The target is a YdhG-like domain-containing protein from the Terrabacteria group.

Target sequence: MRMPTYDLNGKWLVHFAGFKNHIGFYPQPEGIAAFKDKLSGYKTSKGAVQFPHNKPLPIDLIREIVRFRVDEQNKLLKLTDS

Starting minibinder: MLQFVIDLLDDLIEETDNRRVKRRFRRIRRRAERYLDEGRDTPRIARRLLRNVKRVIRAALAKGQLAFPGMDEFLAQHQ

Computed backbone of the complex, before any changes:
Amino acid sequence: MRMPTYDLNGKWLVHFAGFKNHIGFYPQPEGIAAFKDKLSGYKTSKGAVQFPHNKPLPIDLIREIVRFRVDEQNKLLKLTDS
Amino acid sequence: MLQFVIDLLDDLIEETDNRRVKRRFRRIRRRAERYLDEGRDTPRIARRLLRNVKRVIRAALAKGQLAFPGMDEFLAQHQ
Repeated sequence: MRMPTYDLNGKWLVHFAGFKNHIGFYPQPEGIAAFKDKLSGYKTSKGAVQFPHNKPLPIDLIREIVRFRVDEQNKLLKLTDS
Repeated sequence: MLQFVIDLLDDLIEETDNRRVKRRFRRIRRRAERYLDEGRDTPRIARRLLRNVKRVIRAALAKGQLAFPGMDEFLAQHQ
């Protein structure tokens, strides 16, 4: 079973899962909301987006979203370091 | 964390044609929704429910009812 998860300090960062006709990307609701306009061409839910296998993966957008989530988590760590 | 479990389960429910497997996923999804509504979105609960989801997935894969193609290759492209 292959559902890769990236986590930071016990909190899940992003997930991916492969399905028959799409790849599921789960960057948390914050990641979906922050990139709503750039994701408008894909099927989305509150915390998930579907990337069809029959189209090229938007690798640069995915990197953008992951970087945003990393930066968001790093800001939370700085706020708690007082 | 429970929202990921819910979103994953929606994709899994869409994916499977087996009514018993769908029912098992829906049961876990209802539990996740209930915990979320109660404000109990904790790492411990989310990990427990995800373990239950993985158990159902493993059984369904063994019976040829689900497939997870190519995800390792995708991850190798995201440094």

All structures and binding effects here are model predictions, and experiments might show something different.

## A67D

What does A67D do in a binder loop?

Prediction: Modelled binding stays about the same, so the starting design remains the parent. Alanine only grazes target G18 and F19, and aspartate finds no lasting partner. The binder shifts, bringing its F68 against target F19 while its L8 and I57 leave target M3 and M1.

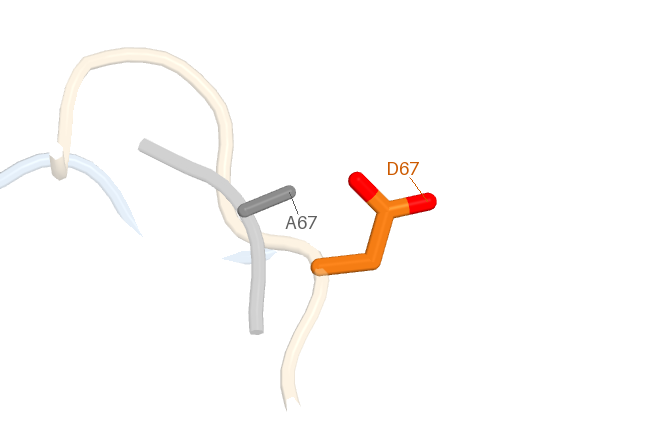
A67D, with the old side chain gray and the new one orange; target residues, blue in these close-ups, are too distant to appear. Throughout, dashed lines are the polar contacts of just the one model drawn; only those that persist from model to model count as bonds in the text.

## Q77E

Does the charge added by Q77E in binder helix 4 matter?

Prediction: No real change in binding is expected. Neither glutamine nor glutamate keeps steady contact with the target.

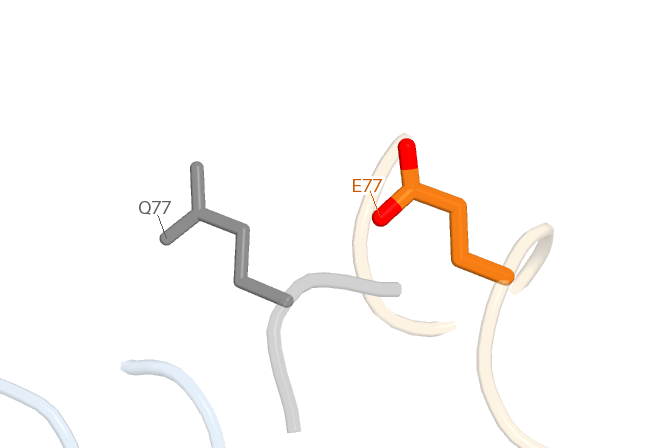
Q77E, with the old binder overlaid on the new pose and no target residue nearby.

## F74W

How does F74W, a larger ring in helix 4, fare?

Prediction: It comes out level with the parent. Phenylalanine rests against target L57 and I62, whereas tryptophan meets F16 and I23, trading one hydrophobic patch for another. Binder F68 and M71 also reach target F19 and M1, respectively.

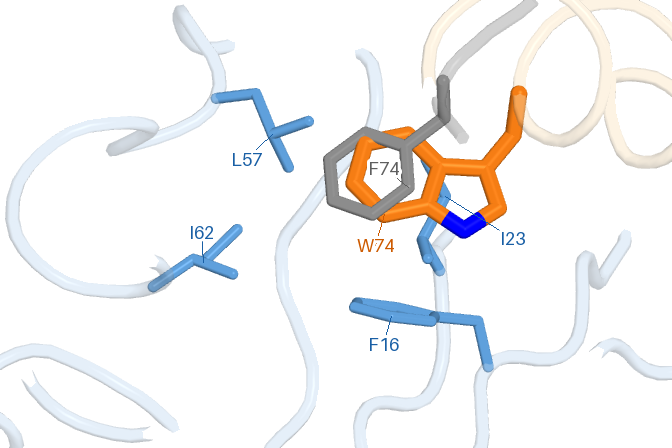
F74W with target F16, I23, L57 and I62.

## E15L

What happens with E15L in binder helix 1?

Prediction: The mutant is expected to be a much weaker binder, with no reliable docking. Glutamate lies along target F19 and K20 and hydrogen-bonds to the K20 backbone. Leucine's side chain cannot form that bond, a likely cause.

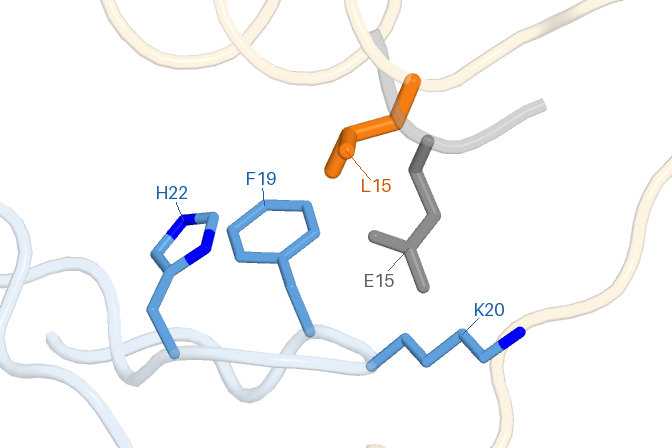
E15L with target F19, K20 and H22.

## E15W

And E15W at the same site?

Prediction: The modelled interface deteriorates sharply, leaving the binder's placement uncertain. Tryptophan could in principle pack with target F19, but its bulky ring is probably a poor substitute for a slender carboxylate at the K20 backbone.

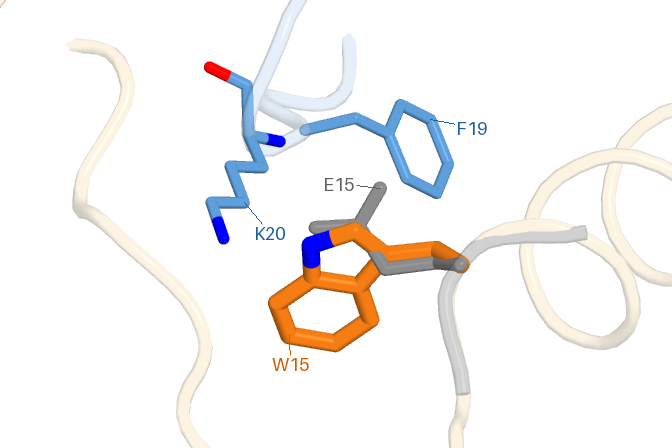
E15W with target F19 and K20.

## D7M

How does helix 1 respond to D7M?

Prediction: Far weaker binding is expected, and no convincing complex emerges. The binder's aspartate nestles against target Y26, G47 and A48, hydrogen-bonding to S45 and the G47 backbone. Longer, nonpolar methionine presumably cannot satisfy this polar site.

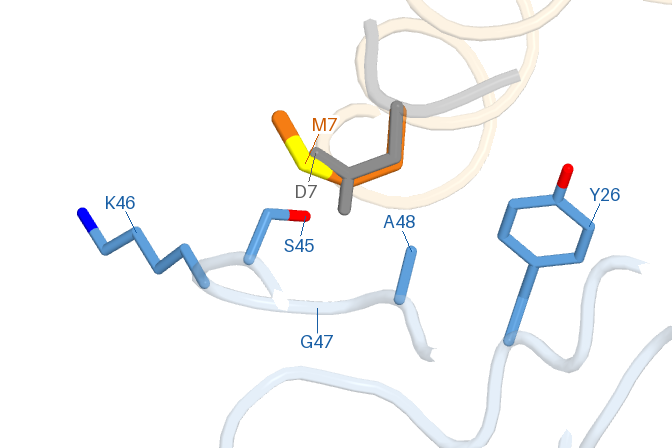
D7M with target Y26, S45, K46, G47 and A48.

## E15K

What does the charge reversal E15K do to the binder?

Prediction: The modelled interface deteriorates severely, with no dependable binding position. Lysine keeps a long, flexible chain but cannot accept a hydrogen bond as glutamate does, and its charge may also repel target K20.

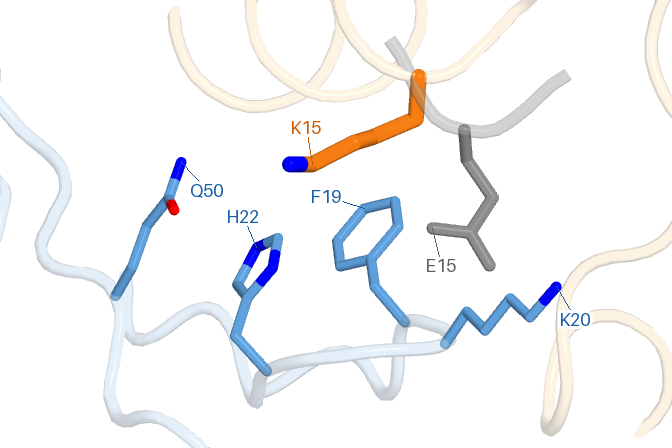
E15K with target F19, K20, H22 and Q50.

## M71W

What follows from M71W in helix 4?

Prediction: Expected binding is essentially unchanged. Methionine touches target I23, and tryptophan meets F19 instead, apparently an even exchange of nonpolar contacts.

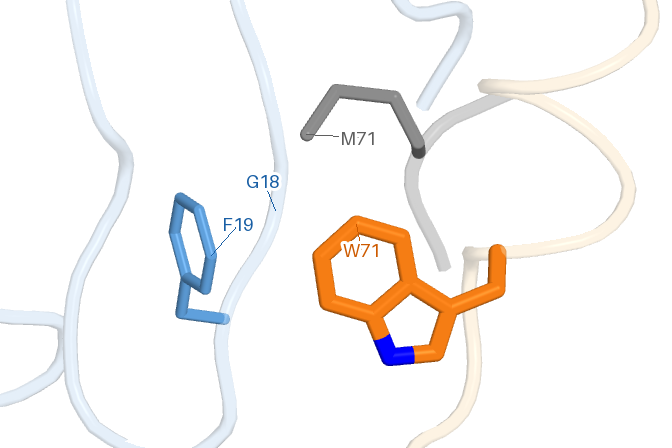
M71W with target G18 and F19, the old binder overlaid on the new pose.

## R47V

What is the effect of R47V in helix 3?

Prediction: The mutant is expected to bind about as well as the parent. Arginine lies against target W12 and hydrogen-bonds to the G10 backbone, while valine only brushes W12. The binder shifts and its I57 leaves target M1, yet these contacts seem dispensable.

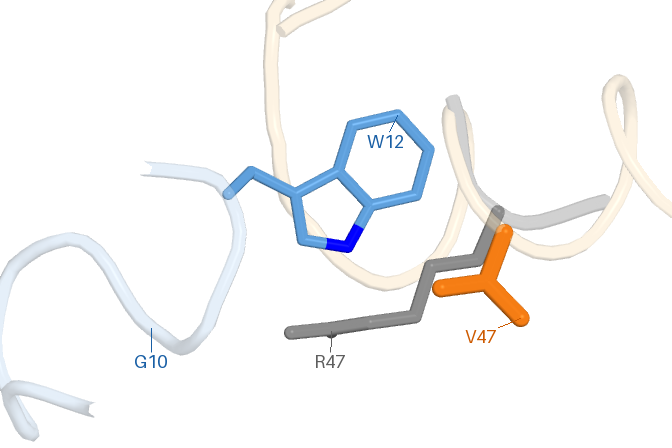
R47V with target G10 and W12.

## L8E

How does L8E in helix 1 affect binding?

Prediction: A much weaker binder is expected, one that cannot be docked with confidence. Leucine touches target M3, but A67D loses that contact harmlessly. The likelier problem is a charge placed where a hydrophobic side chain helps the fold or interface pack.

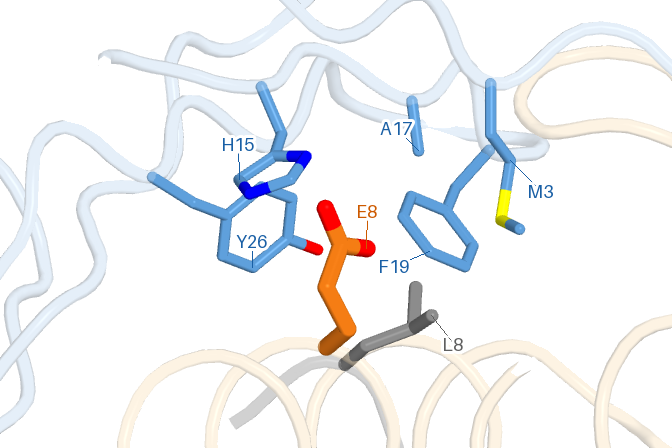
L8E overlaid on the parent's pose, with target M3, H15, A17, F19 and Y26.

## E14Q

What about E14Q, which removes a charge from helix 1?

Prediction: The modelled interface is about as good as before. Both side chains only skim target K43 and Q50. Binder D11 gains a hydrogen bond to target H22 and binder F68 meets target F19, while binder L8 and I57 lose their contacts.

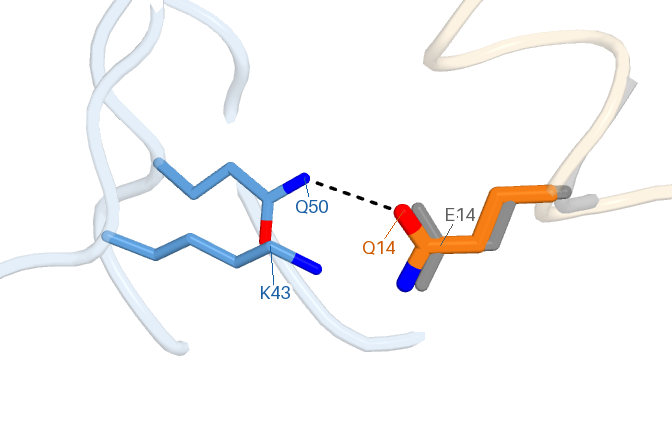
E14Q with target K43 and Q50.

## L75I

Does the different branching of L75I matter in helix 4?

Prediction: Computed binding hardly moves. Leucine sits against target P4, Y6 and F16, whereas isoleucine holds no steady contact, and binder F68 picks up target F19. The leucine's packing appears optional.

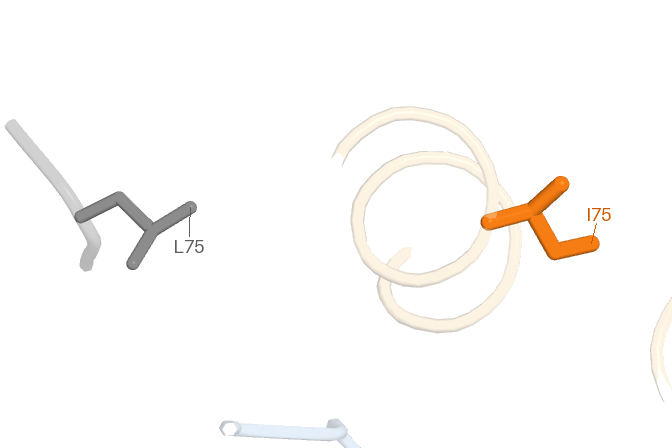
L75I, with the old binder overlaid on the new pose and no target residue nearby.

## L9N

What comes of making a helix 1 position polar with L9N?

Prediction: The mutant is expected to be a stronger binder and becomes the parent. Neither residue steadily touches the target, so the effect is probably indirect. The binder shifts, and its G70 forms a backbone-to-backbone hydrogen bond with target G18. Binder D11 bonds to target H22, binder F68 meets target F19, and binder L8 and I57 lose their contacts. Those changes also accompany the neutral E14Q, making the G70 bond the more plausible contributor.

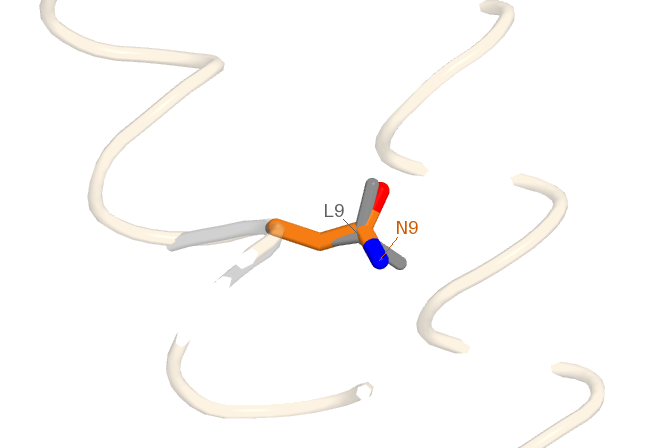
L9N, with no target residue close enough to draw.

## Q65L

What does the loop mutation Q65L do in the L9N parent?

Prediction: Expected binding stays level. Like glutamine, leucine makes no lasting target contact, so its hydrophobic surface has no evident partner.

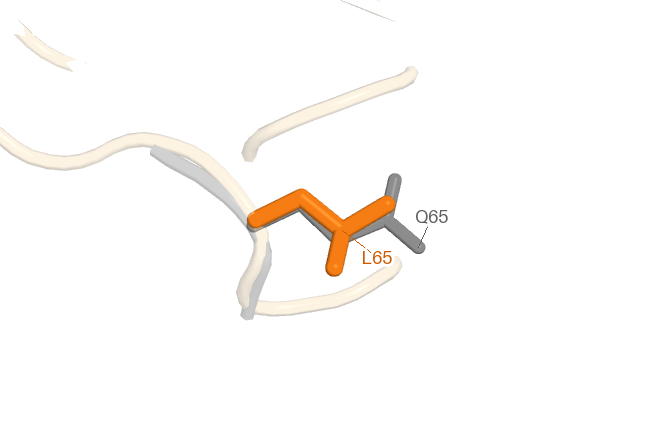
Q65L, with no target residue close enough to draw.

## L61A

How does shortening a helix 3 side chain with L61A play out?

Prediction: The modelled interface improves greatly, and L9N/L61A becomes the parent. Neither leucine nor alanine steadily touches the target, so contacts do not explain the gain. The smaller residue might let the binder's helices or nearby loop settle differently.

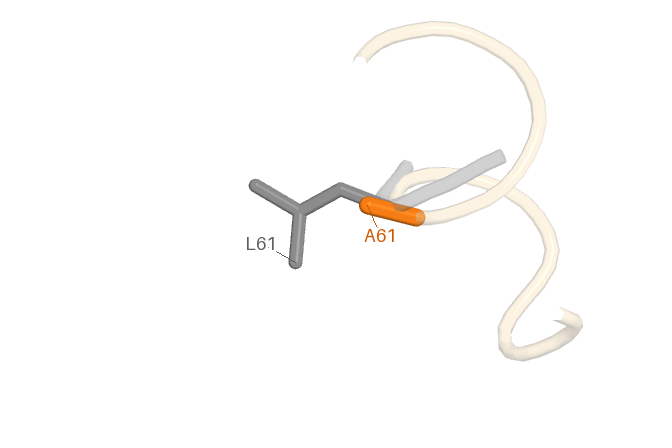
L61A, with no target residue close enough to draw.

## F4S

What happens to helix 1 with F4S?

Prediction: This mutant is expected to be a weaker binder than the parent. Phenylalanine packs among target W12, H15 and Y26, while serine touches Q28 and hydrogen-bonds to the Q28 and G47 backbones. Binder M1, V5 and D7 gain contacts, but M1 leaves target K11, D7 leaves target Y26, and D11 loses its bond to target H22. The new contacts apparently cannot replace the aromatic packing.

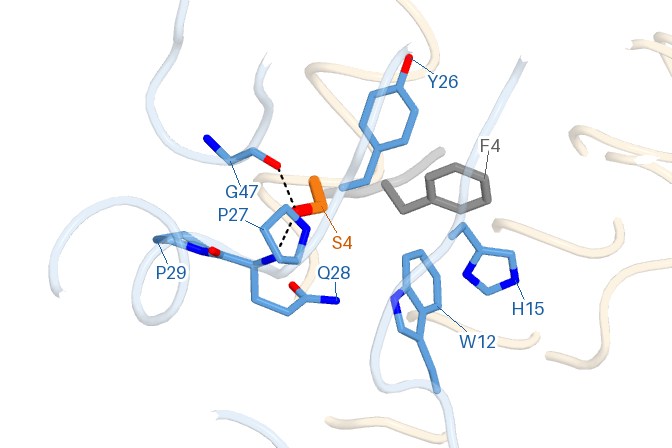
F4S with target W12, H15, Y26, Q28 and G47 among the residues drawn.

## E15S

How does a small polar residue fare in the binder with E15S?

Prediction: The modelled interface deteriorates, and the mutation is not kept. Serine barely reaches target F19 and loses glutamate's packing and hydrogen bonds with K20. The loss is milder than with leucine, tryptophan or lysine, though the parent differs. Together they suggest that this site needs both glutamate's reach and its carboxylate.

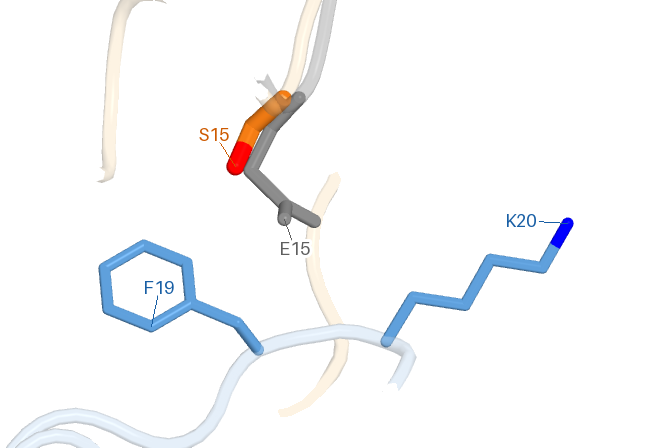
E15S with target F19 and K20.

## What the target wants

The best design is L9N/L61A, which has a confidently modelled interface and is expected to be a much stronger binder than the starting design.

Final sequence: MLQFVIDLNDDLIEETDNRRVKRRFRRIRRRAERYLDEGRDTPRIARRLLRNVKRVIRAAAAKGQLAFPGMDEFLAQHQ

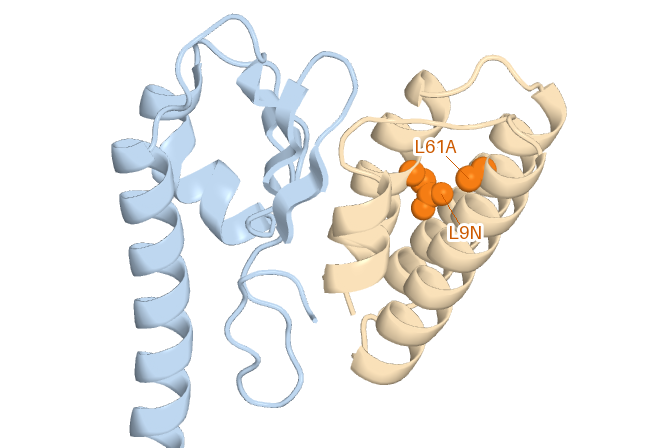
The final complex, with the target pale blue, the binder pale orange and the L9N/L61A side chains as orange spheres.

The predictions favor a binder anchored by helix 1. They call for an aromatic ring at position 4 against target W12, H15 and Y26, an aspartate at 7 bonding to target S45 and G47, and a glutamate at 15 along target F19 and K20. Binder D11 hydrogen-bonds to target H22, Y26 and Q50, although no mutant tests it.

Around this anchor, binder A46, R47 and L50 cover target W12, binder L12, F68 and P69 pack against target F19, and binder G70 pairs with the target G18 backbone. Asparagine at 9 and alanine at 61 are favored without steadily touching the target, so positions outside the interface deserve attention too.

The predictions disfavor shrinking binder F4 to serine, making D7 nonpolar, putting a negative charge at 8, and every tested replacement of E15. Binder positions 14, 47, 65, 67, 71, 74, 75 and 77 each tolerate the one mutation tried, and larger rings in helix 4 bring no expected gain.